The starting design is a 126-residue nanobody directed at a copine C-terminal domain-containing protein from Phytophthora. All structures and binding outcomes described here are computed, and none has been measured. Numbering is sequential along each chain and follows no antibody scheme.

Target: MKTCSDQSFDGKSLHSLDPNNESLNPYQEALTRLGRVLVEFDDDRSIQVSGFGDAKTPDNAVFSFTPENPMDGCKSFNEIWHRYHNLTPTIELGEKPANLGPVIRHATATAREVTGFHMLIVLVSSQLTSDYLPDTAQAIVDASMFPLSIIVLGMGDGPWDNMKVLDDQLPQRQFDNFHFVNFQKVRHTATEERKVFVNRIQDDNAEPPAAPCELDPLDLLFTLQILMEVPMQYECMCKLNLL

Starting design: EVQLVESGGGVVQPGGSLRLSCAASGFTSSDYFMHWVRQAPGKGPEWVSSISSNGGNTLYADSVKGRFTISRDNSKNTLYLQMNSLRPEDTALYYCARTFGDLKLAQLFALAGNYSSQGTLVTVSS

Structure prediction before any mutation:
């Protein structure tokens, strides 16, 4: 499995860091929760992490968080955290929302050259402008010829109406390879489900487990909500002989 | 509709044994990997064991290796977990799940399955 995570740096100040590290911005929260879980279930324990849409990066390009070894990616959530924390203050934010077409085409090219299942997780501060909808839609259609799941996570408070328009207006393609996820809804849902999840079994006589669970329930539920379409998408890829 | 129904749980003393069953319907179970997952009180779900679609490959969590045996009977669409030498830390709600293919991420998706079935409760106490 090859996992890529691309973060937009498009001029909204969602990337502000707490100098005392006592609170997390939305990007830190998402990267931390996803990174803790996905590294445990990734075959090569590697997550390629990139940024795009900043002032200095061309519109058709990404910049790697691991520029010394772009193909190797980050090997742990601690590495993702430290690279994001150190890099973010140096980035000049872009002036307008970035187009997702180029990012999707970059991941599609990788899926064409590297065999196996691919997952692209794109974190965005704001929705696509209407001008970008046709290009992004075409990139999603073209990507459906490959074993690639595309998940876009909306990090800000919206609006997200253009992401729904994109989702509703996609042409027929090989399979449903695209999913938009609202970060605030996922956080809320995962927080509420954690309360039920932790309390699902009550046994006053039970001894605590001898070893603690390594995965935090909130991290797990958050990740499961973001990846909820992936099991069906993977099944489709297998039945279509894309794998 | 897809249904997974667990049975065979109960109360047992430390060192005891139980055999869990998972009856599957609404899909061809021989096309799917099958899994056992458990959730201890106040904890998140824990992957326990997996078995390949034809039964030829099995995997176990380190905490249960040598004590638990997963098996399946595809002619009956049934998954089993033989649990021996039970310990208090095995106390949990046990449920089964299915995934398609042999992807390592399948263990994560198996954890998601705990919301689609009621499970069977195993309590190990003196």
């Amino acid at each position: 499995m090859k996992t890529c995570s691309d973060q937009s740096f498009d001029g909204k100040s969602l990337h502000s860091l707490d100098p005392n590290n006592e609170s997390l911005n939305p990007y830190q929260e998402a990267l931390t929760r996803l990174g803790r879980v996905l590294v445990e279930f990734d075959d090569d324990r590697s997550i390629q992490v990139s940024g795009f849409g900043d002032a200095k990066t061309p519109d058709n390009a990404v910049f790697s968080f691991t520029p010394e070894n772009p193909m190797d990616g980050c090997k742990s959530f601690n590495e993702i955290w430290h690279r994001y924390h150190n890099l973010t203050p140096t980035i000049e934010l872009g002036e307008k929302p970035a187009n997702l077409g180029p990012v999707i085409r970059h991941a599609t090219a990788t899926a064409r050259e590297v065999t196996g299942f691919h997952m692209l997780i794109v974190l965005v501060s704001s929705q696509l402008t209407s001008d970008y909808l046709p290009d992004t839609a075409q990139a999603i259609v073209d990507a459906s010829m490959f074993p690639l799941s595309i998940i876009v996570l909306g990090m800000g408070d919206g609006p997200w109406d253009n992401m729904k328009v994109l989702d509703d207006q996609l042409p027929q393609r090989q399979f449903d390879n695209f999913h938009f996820v609202n970060f605030q809804k996922v956080r809320h849902t995962a927080t509420e489900e954690r309360k039920v999840f932790v309390n699902r079994i009550q046994d006053d006589n039970a001894e605590p487990p001898a070893a603690p669970c390594e995965l935090d329930p909130l991290d797990l539920l958050f990740t499961l909500q973001i990846l909820m379409e992936v099991p069906m998408q993977y099944e489709c890829m297998c039945k279509l002989n894309l794998l | 509709e897809v249904q997974l129904v667990e049975s065979g749980g109960g109360v047992v003393q430390p060192g005891g044994s139980l055999r869990l069953s998972c009856a599957a319907s609404g899909f061809t179970s021989s096309d799917y990997f099958m899994h056992w997952v458990r959730q201890a009180p106040g904890k998140g779900p824990e992957w326990v064991s997996s078995i390949s679609s034809n039964g030829g490959n099995t995997l176990y969590a380190d905490s249960v290796k040598g004590r638990f045996t997963i098996s399946r009977d595809n002619s009956k669409n049934t998954l089993y977990l033989q649990m021996n030498s039970l310990r208090p830390e095995d106390t949990a709600l046990y449920y089964c799940a299915r995934t398609f293919g042999d992807l390592k991420l399948a263990q994560l998706f198996a954890l998601a399955g705990n919301y689609s079935s009621q499970g069977t409760l195993v309590t190990v106490s003196s």

The binder sits on a largely helical surface, mainly through its long third complementarity-determining loop (CDR3). Its Leu108, Phe109, Leu111 and Ala112 cover a hydrophobic patch that includes target Phe41, Leu220, Leu224, Leu227 and Pro231. Binder Tyr32 and Phe100 meet target Glu235, while the framework rests on target Phe197 and Ile201.

Each mutant is built on and compared with the reference, the best design up to that point. Residues belong to the binder unless assigned to the target.

## Mutant 1

Leu108Ile with Phe109Ile probably impairs binding severely. The original side chains span the target patch, from Val37 and Phe41 to Val230 and Pro231, whereas the mutant cannot be placed reliably. Isoleucine is also hydrophobic, so shape seems to matter at one or both positions.

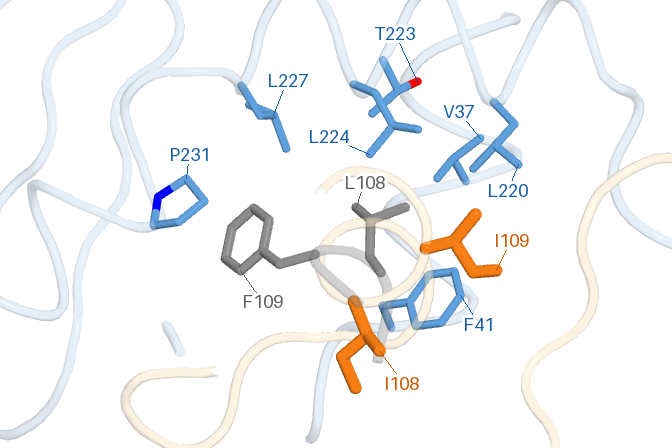
Leu108Ile and Phe109Ile on the reference pose near target Phe41 and Leu227, with old side chains gray, new ones orange and target residues blue. Dashes in these pictures mark polar contacts in a single prediction; the text goes by what most predictions agree on, which may be fewer bonds.

## Mutant 2

Predicted affinity after Gln107Arg and Ala112Leu is improved. Residue 107 lies against target Phe41 as before, while Leu112 extends alanine's contact with target Leu224 to target Leu227 and Pro231. Fuller hydrophobic packing is a plausible cause, although the two mutations are not separated. This mutant becomes the reference.

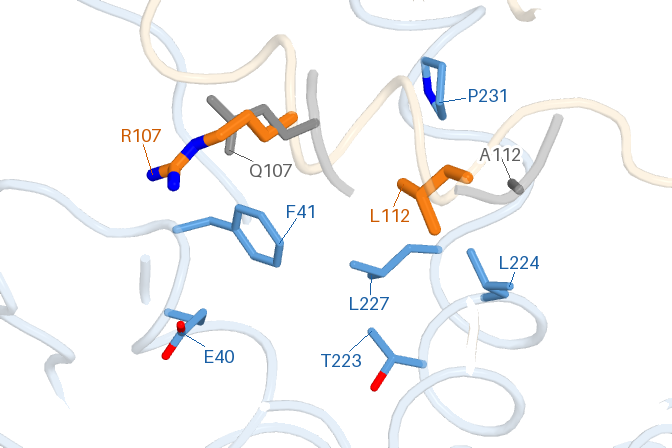
Gln107Arg and Ala112Leu with target Phe41, Leu224, Leu227 and Pro231.

## Mutant 3

Introducing Leu112Val increases the modelled affinity. Valine keeps leucine's partners and adds target Met228, while Leu108 gains target Leu227 and Leu111 gains target Leu224. The more compact side chain may let the loop settle closer. Val112 is carried forward.

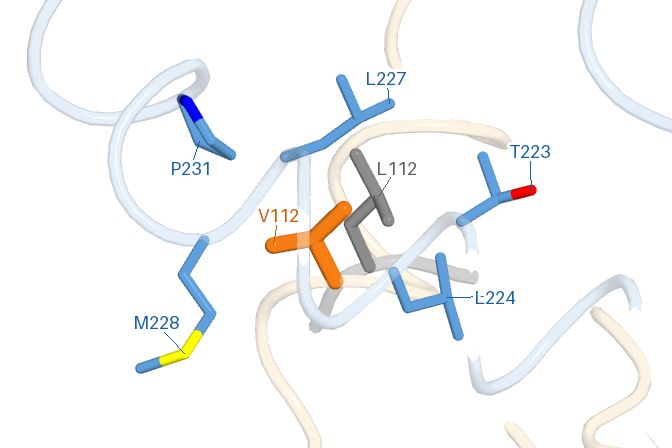
Leu112Val with target Leu224, Leu227, Met228 and Pro231.

## Mutant 4

For Asp102Arg with Leu108Phe, predicted binding is much lower. In the reference, Asp102 only grazes target Tyr234, and Leu108 sits against target Phe41 and Leu227. The mutant has no dependable pose, which could reflect crowding by the ring, the charge reversal, or both.

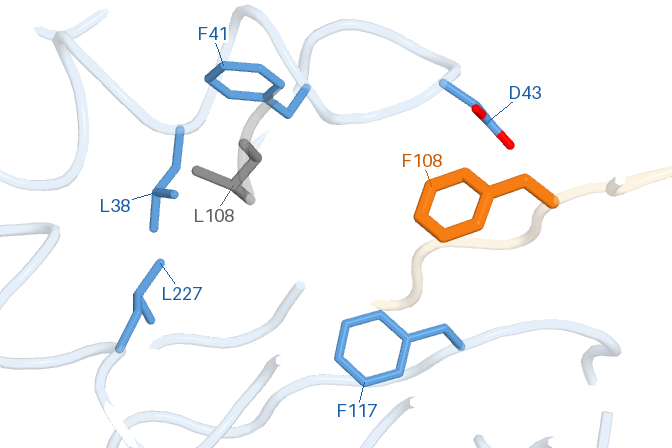
Leu108Phe on the reference pose near target Phe41, Phe117 and Leu227.

## Mutant 5

The computed affinity conferred by Phe109Tyr and Val112Tyr trails that of the reference by a wide margin. Phe109 and Val112 both occupy mostly nonpolar surroundings around target Pro231, and no convincing complex forms with the tyrosines. Buried hydroxyl groups or added bulk may be responsible.

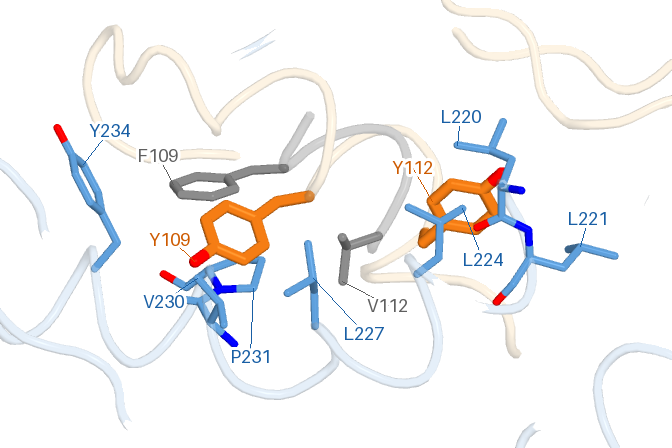
Phe109Tyr and Val112Tyr on the reference pose near target Leu224, Pro231 and Tyr234.

## Mutant 6

Arg107Val probably weakens binding greatly. Arg107 lies against target Phe41, but the mutant docks differently, with Val107 making backbone-to-backbone hydrogen bonds to target Gln48 and Ser50. Glutamine and arginine both support the original arrangement, suggesting that a long, polar side chain suits it better than a short, branched one.

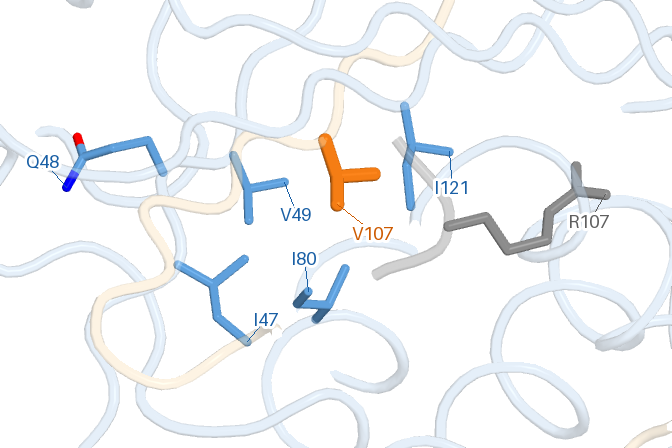
Arg107Val near target Ile47, Gln48 and Val49, with the reference overlaid on the mutant pose.

## Mutant 7

Expected affinity after Val112Glu is sharply reduced. Valine contacts target Leu224, Leu227, Met228 and Pro231, none of which offers a side chain to compensate a buried carboxylate. This likely explains why the mutant finds no reliable position.

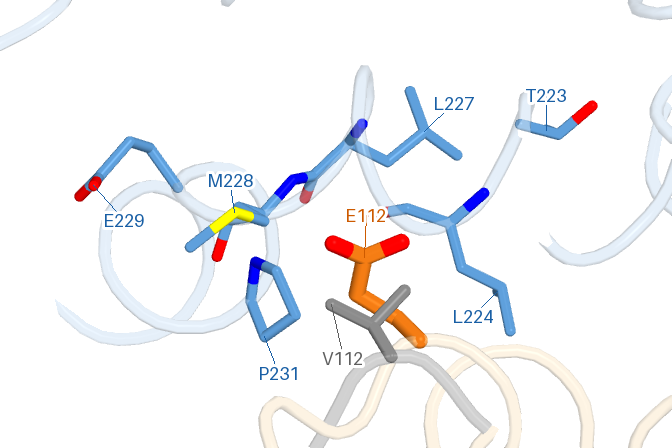
Val112Glu on the reference pose near target Leu224, Leu227 and Met228.

## Mutant 8

Introducing Ser29Ile and Val112Leu decreases the predicted affinity. Residue 29 makes no lasting contact in either form. The binder shifts, Leu112 trades target Met228 and Pro231 for target Thr223, and Leu108 and Leu111 lose the contacts gained in mutant 3. This agrees with the earlier preference for valine, although Ile29 could contribute.

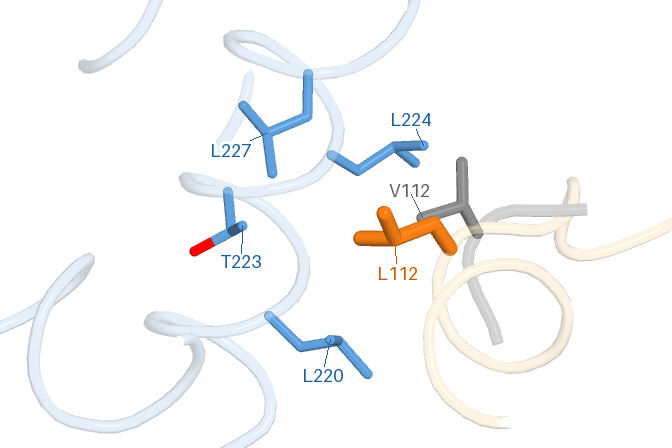
Val112Leu near target Thr223, Leu224 and Leu227, with the reference overlaid on the mutant pose.

## Mutant 9

For Leu105Phe with Val112Trp, modelled binding is lower. The pose shifts, and residue 105 moves from target Phe117 and Tyr234 to target Phe41 and Asp42. Of valine's partners, Trp112 retains only target Pro231. The larger rings may push the loop out of its seat.

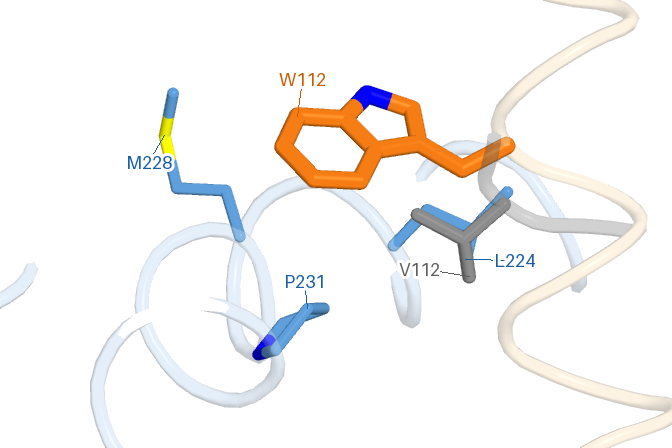
Val112Trp near target Leu224, Met228 and Pro231, with the reference overlaid on the mutant pose.

## Mutant 10

The predicted affinity conferred by Phe109Trp falls far below that of the reference. Phe109 fits among target Phe117, Val230, Pro231 and Tyr234, whereas the mutant's placement is uncertain. The site appears too tight for an indole ring.

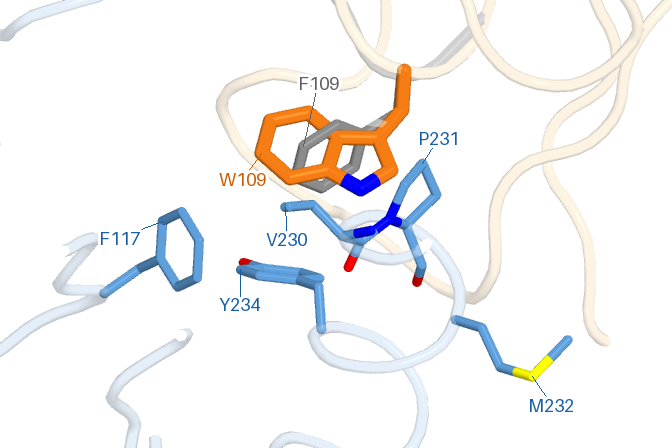
Phe109Trp on the reference pose near target Phe117, Val230, Pro231 and Tyr234.

## Mutant 11

Ala106Trp is expected to impair binding severely. Ala106 has no persistent partner on the target, yet the mutant yields no credible complex. Lost contacts cannot explain this; tryptophan may clash with the target or distort the loop.

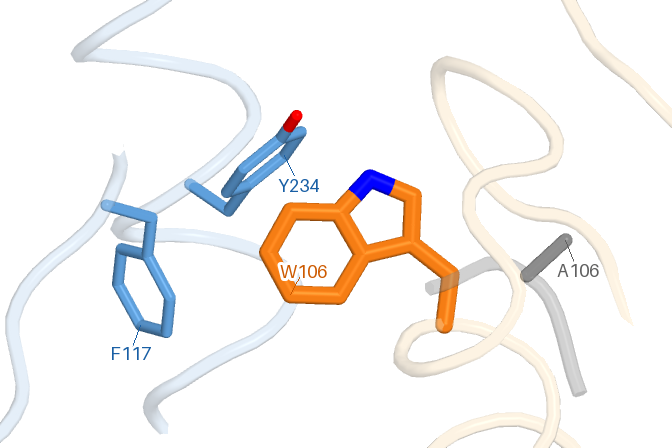
Ala106Trp on the reference pose near target Phe117 and Tyr234.

## Mutant 12

Computed affinity after Phe100Asp is greatly reduced. The ring lies across target Glu235, Cys238 and Lys239, and with aspartate no pose is well defined. The mutation removes a broad packing surface and probably brings a negative charge close to the target glutamate.

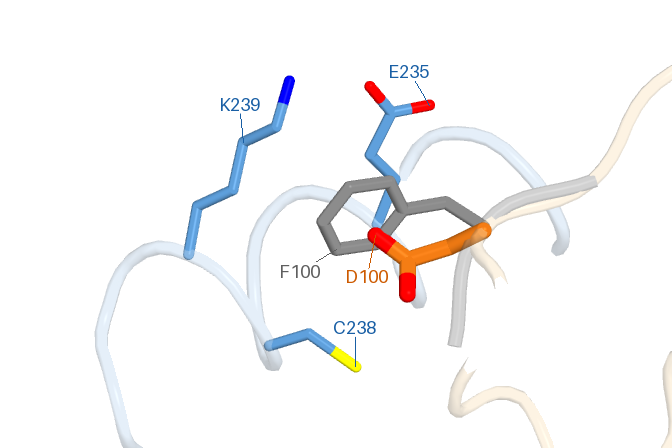
Phe100Asp on the reference pose near target Glu235, Cys238 and Lys239.

## Mutant 13

Introducing Phe100Leu and Val112Leu lowers the expected affinity. Leu100 keeps target Glu235 and Cys238 but loses target Lys239, and Leu112 again gives up target Met228 and Pro231. Tyr32 also releases target Glu235. A new salt bridge from Arg98 to that glutamate apparently does not offset these losses.

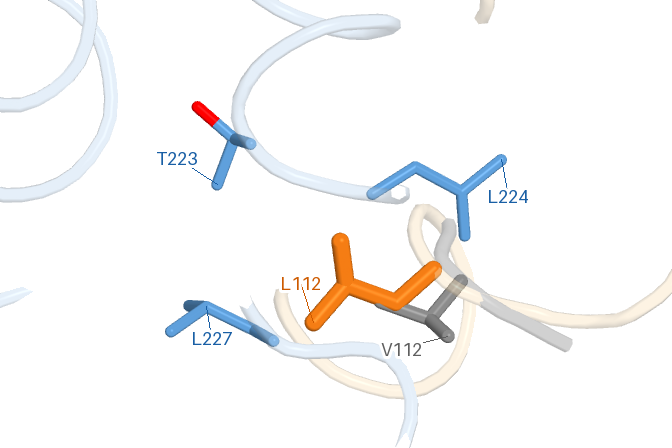
Val112Leu with target Thr223, Leu224 and Leu227.

## Mutant 14

For Val112Pro, predicted binding is far lower. Valine's seat on the target helix, between Leu224 and Pro231, gives way to an uncertain placement. Proline is similar in size but restricts the backbone and lacks an amide hydrogen, so it may disrupt the loop's conformation.

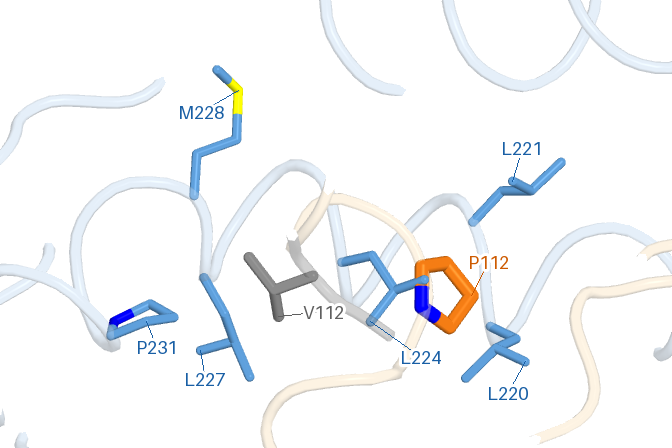
Val112Pro on the reference pose near target Leu224, Leu227, Met228 and Pro231.

## Mutant 15

The modelled affinity conferred by Asn114Leu exceeds that of the reference. Asn114 has no stable contact in the reference, and Leu114 only brushes target Leu224, so the benefit may be indirect. Tyr32 gains a hydrogen bond to target Lys239, Arg98 forms a salt bridge with target Glu235, and Leu105 reaches target Met1, although Val112 loses target Leu224 and Leu227. This mutant becomes the reference.

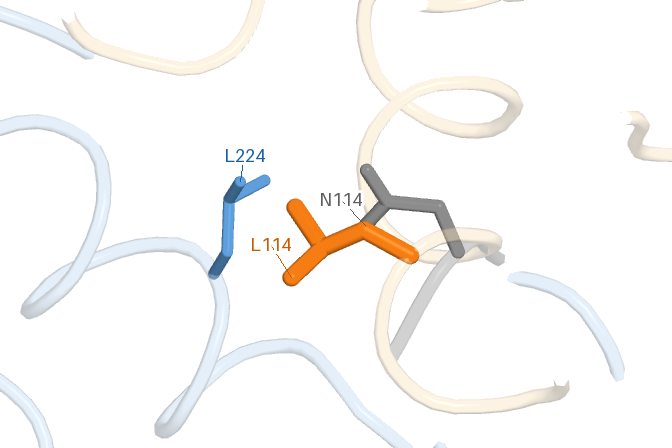
Asn114Leu near target Leu224, with the previous reference overlaid on the mutant pose.

## Mutant 16

Tyr32Arg with Leu111Trp probably causes a large loss of binding. Tyr32 hydrogen-bonds to target Glu235 and Lys239, and Leu111 rests on target Leu220 and Leu224. The mutant cannot be docked with confidence, perhaps because arginine disturbs the polar pairing or tryptophan overfills the leucine's site.

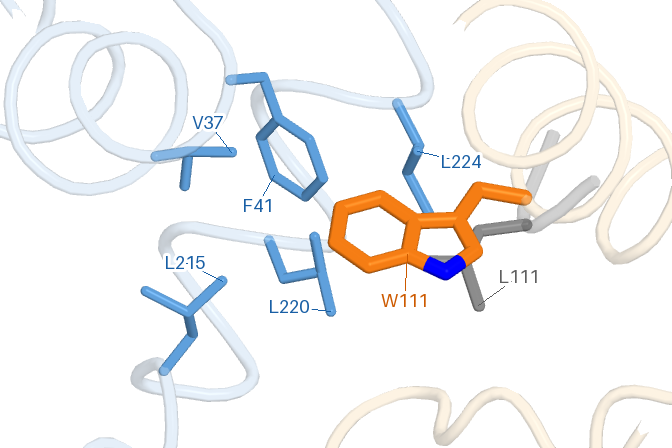
Leu111Trp on the reference pose near target Phe41, Leu220 and Leu224.

## Mutant 17

Predicted affinity after Tyr32His and Tyr115Lys is strongly reduced. His32 holds neither of tyrosine's hydrogen bonds. Tyr115 hydrogen-bonds to target Glu193 and Gln225 and covers target Leu224 and Met228, whereas Lys115 merely lies against target Glu193. Either loss could account for the decline, and the reference is retained.

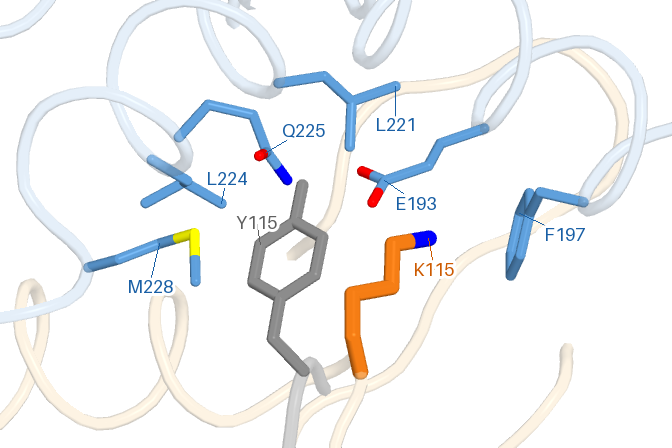
Tyr115Lys with target Glu193, Leu224, Gln225 and Met228.

## Final design

The best design overall is mutant 15, which differs from the start by Gln107Arg, Ala112Val and Asn114Leu. Its predicted binding ranks far above that of the starting design, and its interface is modelled with moderate confidence.

Final design: EVQLVESGGGVVQPGGSLRLSCAASGFTSSDYFMHWVRQAPGKGPEWVSSISSNGGNTLYADSVKGRFTISRDNSKNTLYLQMNSLRPEDTALYYCARTFGDLKLARLFALVGLYSSQGTLVTVSS

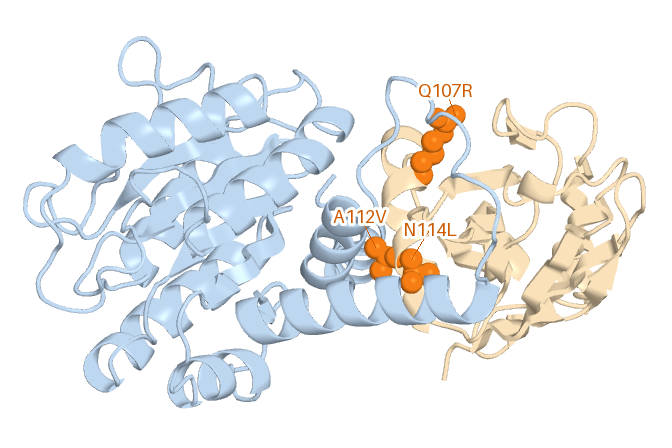
The final complex, with the target pale blue, the binder pale orange and side chains that differ from the start as orange spheres.

## What the target wants

The predictions favor a closely fitted hydrophobic CDR3: Leu108 on target Phe41 and Leu227, Phe109 on target Val230, Pro231 and Tyr234, Leu111 on target Leu220 and Leu224, and Val112 on target Met228 and Pro231. Single mutations support phenylalanine over tryptophan at 109 and a compact, nonpolar valine at 112. Support for leucine at 105, 108 and 111 comes only from double mutants.

Around this core, the predictions favor an aromatic Phe100 against target Glu235 and Lys239, a long polar residue at 107, and leucine at 114. Tyrosines at 32 and 115 combine packing with hydrogen bonds, though neither is tested alone. The changes to avoid are added bulk at 106 or within the core, negative charge at 100 or 112, proline at 112 and valine at 107.